# Redesigning a minibinder for a CsbD-like protein

The target is a CsbD-like domain-containing protein from Advenella.

Target sequence: MNPDDTDARWEQLKGAVKERWGDLSDDDFTEIDGDAQRLCGILQEKYGRTRAEAEQEVDNFWTQHSLQ

Starting binder sequence: SELEFAQEIVAELKALKEEFRKERAEGKKSEEELWKRFKKPVEKLLKKVENRPISEELREKLKSILEFSLKIMAPPNQ

Predicted complex (target, then binder):
Amino acid sequence: MNPDDTDARWEQLKGAVKERWGDLSDDDFTEIDGDAQRLCGILQEKYGRTRAEAEQEVDNFWTQHSLQ
Amino acid sequence: SELEFAQEIVAELKALKEEFRKERAEGKKSEEELWKRFKKPVEKLLKKVENRPISEELREKLKSILEFSLKIMAPPNQ
């Protein structure tokens, strides 16, 4: 697989996601599997975010880490 | 410059997302109506990114941001 594949991108982001949202478990990462809406759902469940808050946080995270 | 272009794309996208979230919170339109309304402006940004003479690395980064935003804004049940 190329380093630029979607799977490779998700693997690169896992470390940053874990740093940003430290309460996520290994099972959470399996459920997310690179799906932004699943990450939003888990943020709503574990961090008490509204849907809008979760989406904003995920969007900001993605933008920040895509340009860097 | 490429940096100014990237900043303009990101700023315009941010404004669109903020408006989208405000209208969704008002609850006056269905998620599908909001999606249809906001999909076109984001797709125009994608065309700008495709057509601008910028590096391929920057182009892919901007496309990733725009496409991800479309995915987040889309109705969850499709």
């Amino acid at each position: 697989m190329n380093p630029d594949d979607t799977d490779a991108r998700w693997e690169q982001l896992k470390g940053a996601v874990k740093e940003r949202w430290g309460d996520l478990s290994d099972d959470d990462f399996t459920e997310i599997d690179g799906d932004a809406q699943r990450l939003c759902g888990i943020l709503q469940e574990k961090y008490g975010r509204t849907r809008a808050e979760a989406e904003q946080e995920v969007d900001n995270f993605w933008t920040q880490h895509s340009l860097q | 410059s490429e940096l100014e272009f990237a900043q303009e794309i990101v700023a315009e996208l941010k404004a669109l997302k903020e408006e989208f979230r405000k209208e969704r919170a008002e609850g006056k339109k269905s998620e599908e109506e909001l999606w249809k309304r906001f999909k076109k402006p984001v797709e125009k940004l994608l065309k700008k990114v495709e057509n601008r003479p910028i590096s391929e690395e920057l182009r892919e980064k901007l496309k990733s941001i725009l496409e991800f935003s479309l995915k987040i804004m889309a109705p969850p049940n499709q």

All structures and changes in binding described here are computed predictions, and none has been checked by experiment.

Round 1. Problem: In the binder's third helix, K71 makes a backbone hydrogen bond to target Q37. What does the substitution K71I do? Solution: It is predicted to weaken binding, so the starting design remains the current lead. The variant cannot be placed reliably on the target, which leaves no contacts to explain the result.

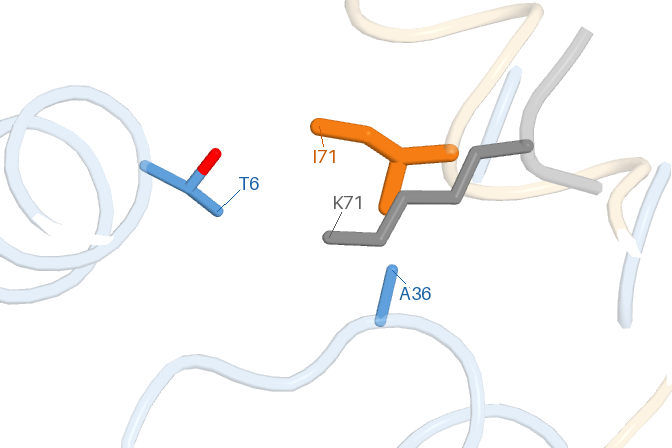
K71I near target T6 and A36, with the old side chain in gray, the new one in orange and target residues in blue. Dashes in these pictures mark polar contacts in a single prediction; the text counts only contacts that most of the models share.

Round 2. Problem: Binder K17, in the first helix, lies against target D59 and forms a salt bridge with it. How does K17R fare? Solution: The modelled interface improves, and K17R is carried forward. Arginine keeps both interactions with D59 and adds a hydrogen bond to target T63. Its broad guanidinium group probably lets it serve the acid and a polar neighbor at once.

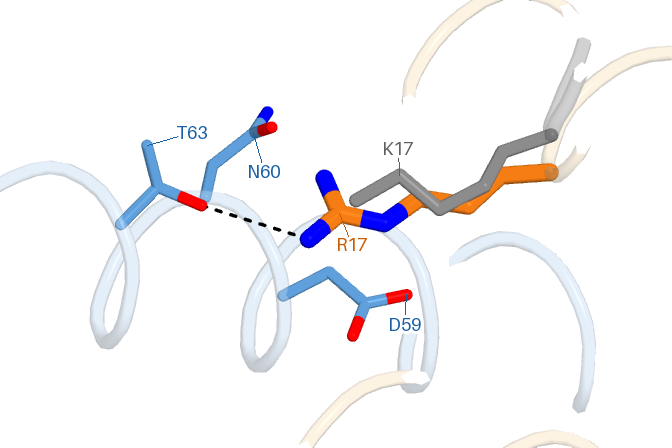
K17R with target D59, N60 and T63.

Round 3. Problem: In the binder's third helix, K61 touches target S66 and hydrogen-bonds to the backbone of Q68, while F68 rests on target A36, V58 and W62. Binder P76, in the loop beyond, grazes target Q37 and R51. What comes of K61R/F68M/P76F? Solution: This variant is predicted to bind more weakly and is set aside. R61 adds a bond to the backbone of target S66 but sits near the like charge of target R9. M68 loses V58, F76 leans on Q37, and binder A74 loses its backbone bond to Q37. Repulsion, reduced packing or a disturbed loop could each contribute.

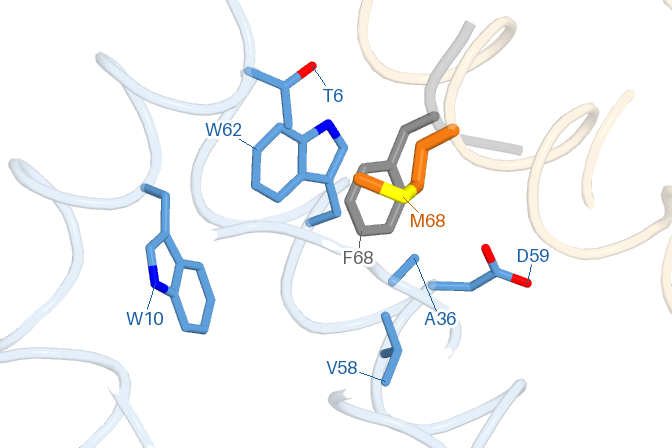
F68M among target T6, W10, A36, V58, D59 and W62.

Round 4. Problem: Binder R21, in the first helix, lies along target A52 and E55 and forms salt bridges with E55 and D59. What happens with R21L? Solution: Predicted binding is essentially unchanged, and the current lead keeps R21. Leucine contacts only A52, while new hydrogen bonds join binder R17 to target N60 and binder S69 to target D59. These may offset the lost salt bridges.

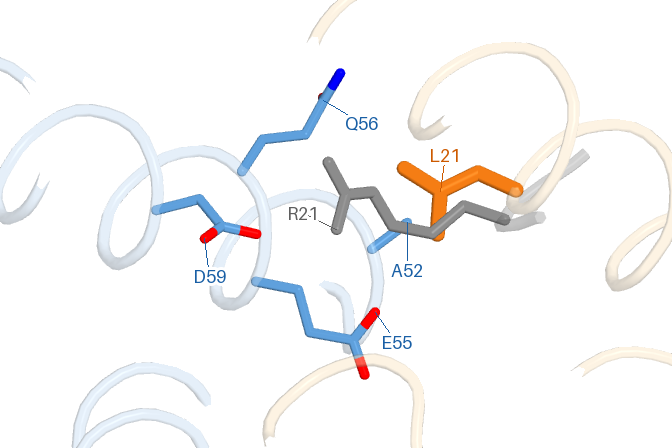
R21L beside target A52, E55, Q56 and D59.

Round 5. Problem: Binder I72, in the third helix, sits against target A36, E55 and V58. Does the change of shape in I72L matter? Solution: The modelled interaction gets stronger, and this becomes the current lead. L72 keeps those partners, reaches target Q37 and C40, and makes a backbone hydrogen bond to Q37. Binder S69 also bonds to target D59. Leucine branches farther from the backbone than isoleucine, which seems to suit this space between the target's helices.

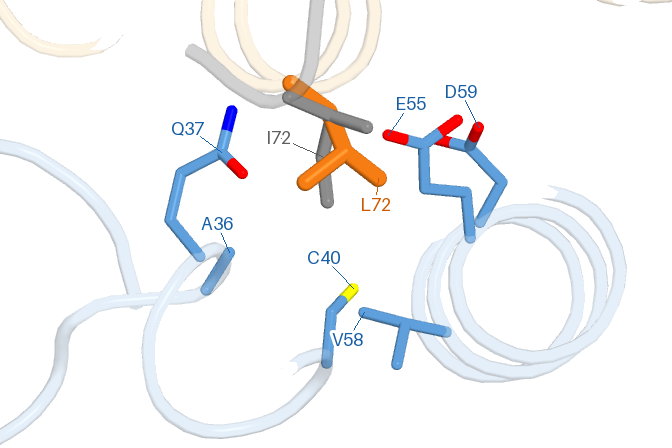
I72L among target A36, Q37, C40, E55, V58 and D59.

Round 6. Problem: Binder F68 covers target A36, V58 and W62. What is the effect of F68R? Solution: The modelled interface deteriorates sharply, and F68 stays. Arginine still touches A36 and W62 and finds a hydrogen bond to the backbone of target G34, but it loses V58. The cost of partly burying a charge on a nonpolar patch probably far outweighs the new bond.

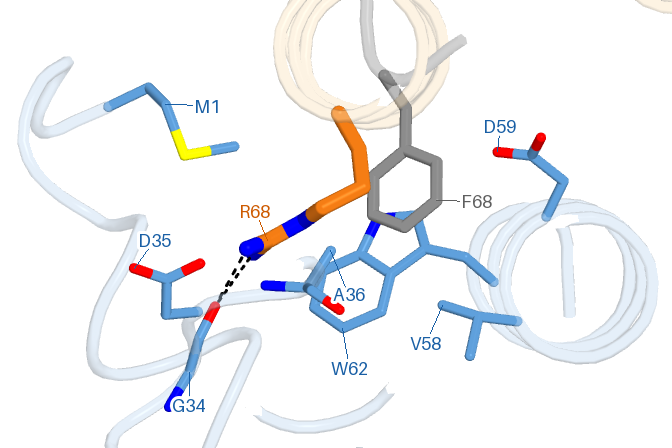
F68R with target residues including G34, A36, V58 and W62.

Round 7. Problem: The same binder ring, on target A36, V58 and W62, now gives way to an aliphatic side chain. How does F68L compare? Solution: The modelled interaction holds about steady, so the current lead is unchanged. Leucine retains only W62, which binder S64 now also presses against. An aromatic ring appears dispensable here if a suitable nonpolar group takes its place.

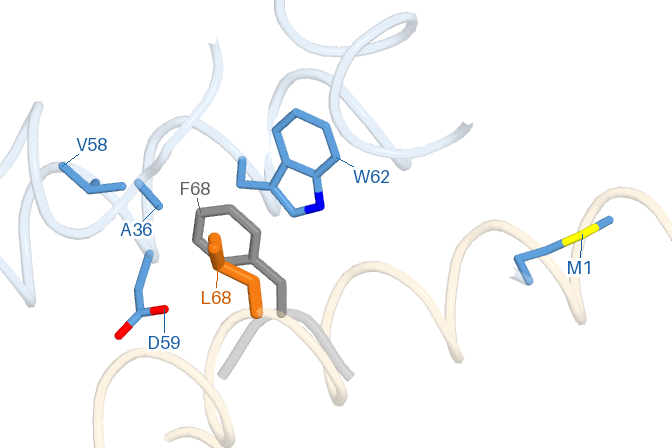
F68L with target M1, A36, V58, D59 and W62.

Round 8. Problem: Binder R21 still contacts target A52 and pairs with E55 and D59. What does R21L do now that the binder carries L72? Solution: This time it is predicted to strengthen binding, and it joins the current lead. L21 again rests on A52, and binder F68 gains contact with target D59. The local contacts match those of round 4 and do not explain the difference, but the value of a substitution evidently can depend on the rest of the sequence.

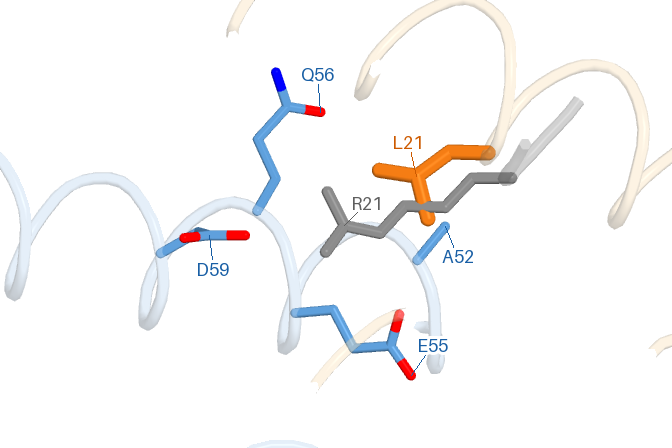
R21L with target A52, E55, Q56 and D59.

Round 9. Problem: Binder A25, in the first helix, has no lasting contact with the target. What follows from A25D? Solution: The design is predicted to bind more weakly, so alanine is retained. Aspartate only brushes target A52 and finds no charged partner. It may be unwelcome near the target's acidic helix face, and it is also a poorer helix former than alanine.

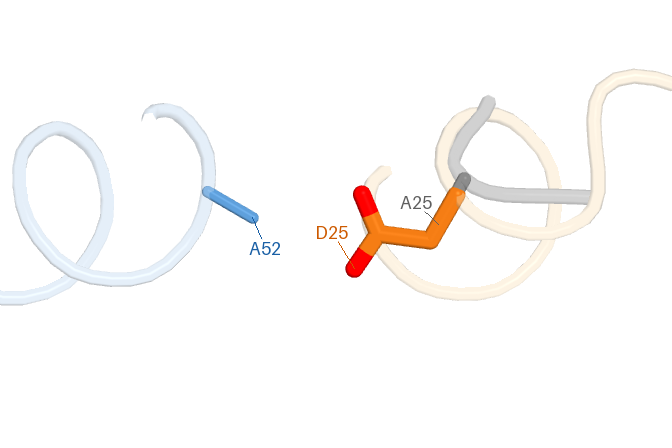
A25D next to target A52.

Round 10. Problem: Binder R24, in the first helix, forms a salt bridge with target E55 while lying against the like-charged target R51. How does R24Q play out? Solution: The modelled interaction gets much weaker, and R24 is kept. Glutamine merely skims target R51, A52 and E55. The salt bridge and packing of the longer arginine are apparently worth much more than relief from repulsion.

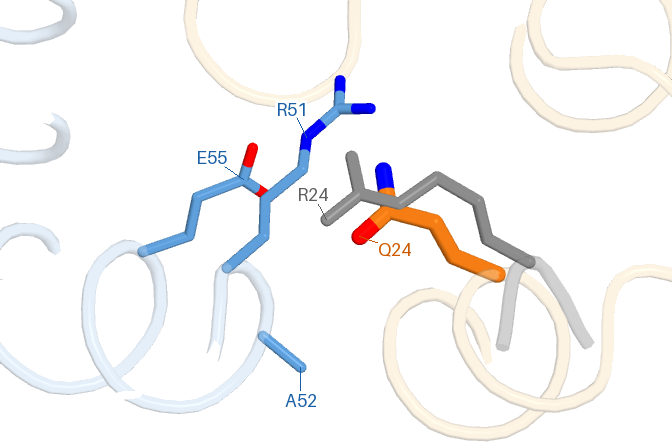
R24Q facing target R51, A52 and E55.

Round 11. Problem: In the current lead, binder F68 touches target P3, A36, V58, D59 and W62. What does F68R do in this setting? Solution: It is predicted to weaken binding greatly and is dropped. No dependable bound arrangement emerges, so there are no new contacts to read. The result agrees with the inference from round 6 that this patch accepts a charge poorly.

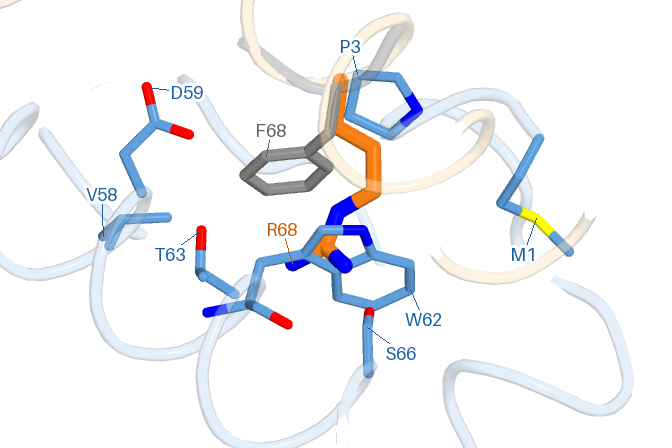
F68R, laid onto the earlier design's pose, with target residues including P3, V58, D59 and W62.

Round 12. Problem: Binder L16 in the first helix and P41 in the second make no regular target contact, while S69 in the third hydrogen-bonds to target D59. What is the result of L16A/P41N/S69T? Solution: The variant is predicted to bind more tightly, and all three substitutions are carried forward. T69 keeps the hydrogen bond and also nestles against D59, while A16 and N41 stay off the interface. Elsewhere, binder R17 gains contact with target Q56 and binder K71 makes a backbone bond to target Q37, though binder F68 leaves target P3 and D59. Threonine's extra methyl group may improve the fit, and removing a proline may steady the second helix, but the credit cannot be assigned.

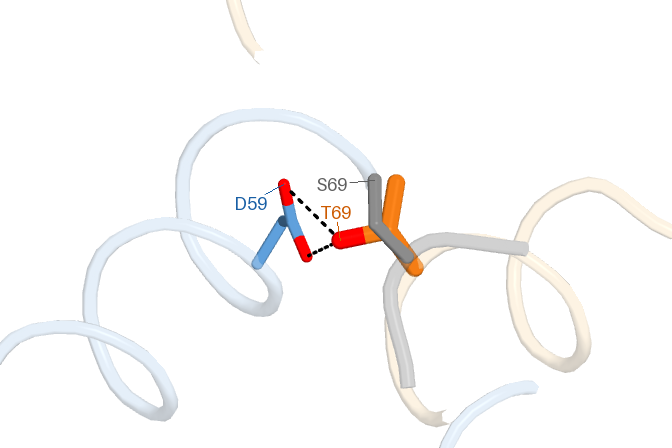
S69T beside target D59.

Round 13. Problem: In the binder's third helix, E60 has no steady target partner, F68 lies on target A36, V58 and W62, and T69 touches and hydrogen-bonds to target D59. Where does E60S/F68Y/T69S take the design? Solution: The modelled interface deteriorates markedly, and the current lead stands. S60 stays out of contact, Y68 meets the same residues as phenylalanine, and S69 keeps only the hydrogen bond. Binder L72 loses its hold on target Q37, and binder E18 its hydrogen bond to target Q56. A hydroxyl on the nonpolar patch and the missing methyl at position 69 are plausible causes, though neither is tested alone.

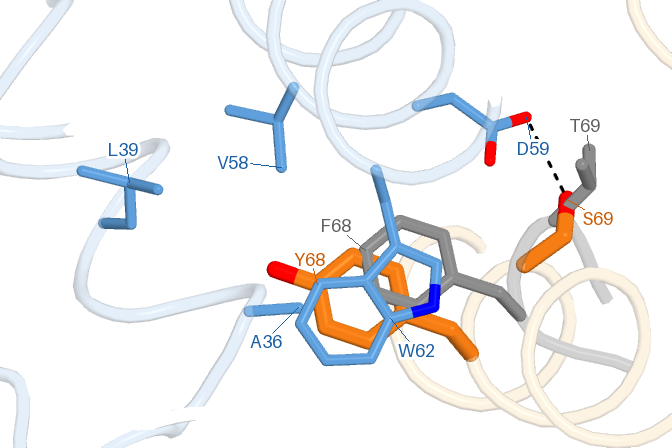
F68Y/T69S with target A36, L39, V58, D59 and W62.

Round 14. Problem: Binder A74, in the loop after the third helix, makes a backbone hydrogen bond to target Q37. What does A74G change? Solution: Predicted binding stays about level, and the current lead keeps A74. Glycine makes the same bond, although binder E18 loses its link to target Q56. Because the contact runs through the backbone, alanine's methyl group probably adds little.

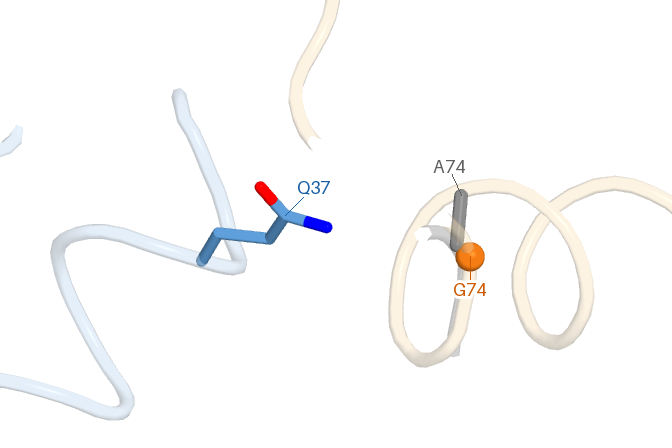
A74G next to target Q37.

Round 15. Problem: Binder V10, in the first helix, rests on target T63, and binder S64, in the third, hydrogen-bonds to target W62. Binder R17 lies across target Q56 and D59, with a salt bridge to D59 and a hydrogen bond to N60. How does V10N/R17T/S64T fare? Solution: It is predicted to bind far more weakly and is discarded. Its position on the target is too uncertain to show contacts. Threonine is short and uncharged and cannot replace arginine's salt bridge, which makes R17T a reasonable suspect, but the other substitutions may share the blame.

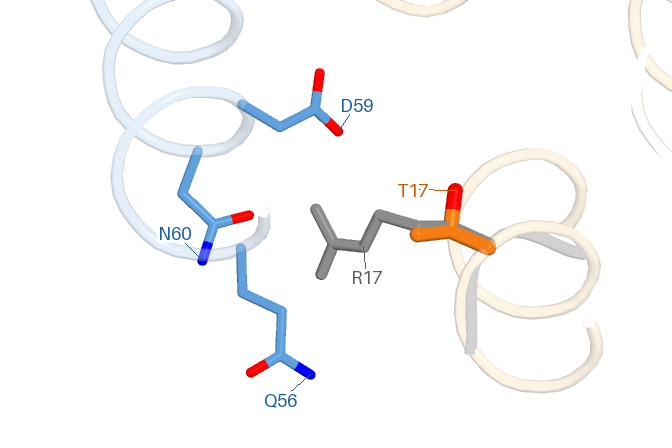
R17T, laid onto the earlier design's pose, with target Q56, D59 and N60.

Round 16. Problem: Binder L21 now sits against target A52 and Q56. What happens with L21V? Solution: The modelled interaction gets weaker, so leucine stays. Valine only grazes target A52 and E55. Hydrogen bonds from binder R17 to target N60 and from binder E18 to target Q56 disappear, as does the packing of binder T69 against target D59. Valine is probably too short to reach a surface that both leucine and arginine can touch.

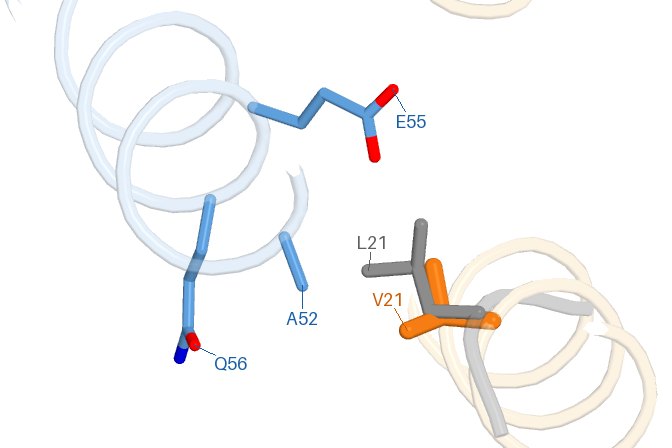
L21V with target A52, E55 and Q56.

The best design overall comes from round 12. It carries L16A/K17R/R21L/P41N/S69T/I72L, has a confidently modelled interface, and is predicted to bind far more tightly than the starting design.

Final binder sequence: SELEFAQEIVAELKAAREEFLKERAEGKKSEEELWKRFKKNVEKLLKKVENRPISEELREKLKSILEFTLKLMAPPNQ

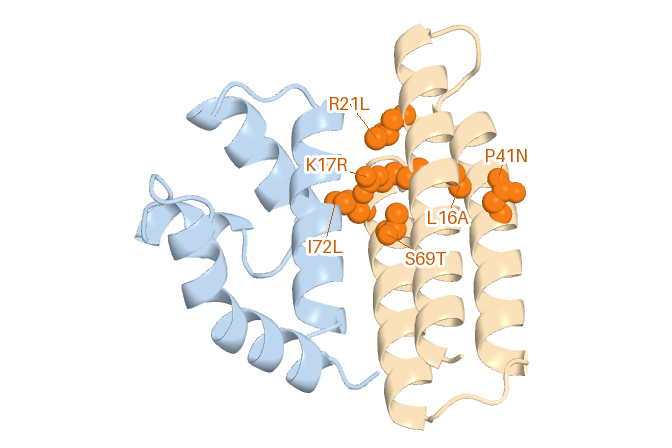
The whole final complex, with the target in pale blue, the binder in pale orange and the side chains that differ from the start as orange spheres.

What does this target want from a binder? The predictions favor a nonpolar core on the binder's third helix. Leucine suits position 72, where it spans target A36, Q37, C40, E55, V58 and D59. Phenylalanine at 68 covers target A36, V58 and W62, with leucine doing about as well. Binder I65, never varied, extends this core over target T63, S66 and L67.

Around the core, the predictions favor arginine at binder positions 17 and 24, paired with target D59 and E55 respectively. Between them, position 21 needs reach more than charge, and leucine serves well against target A52 and Q56. Threonine at binder position 69 fits against target D59, though it is only ever tested alongside other substitutions. Binder positions 71, 72 and 74 hold target Q37 through backbone hydrogen bonds, and position 74 accepts either alanine or glycine.

The predictions argue most strongly against putting arginine at binder position 68 or giving up the salt bridge at 24. They also disfavor valine at 21, aspartate at 25 and isoleucine at 71. Tyrosine or methionine at 68 and threonine at 17 deserve caution, although the evidence against them comes only from combined substitutions.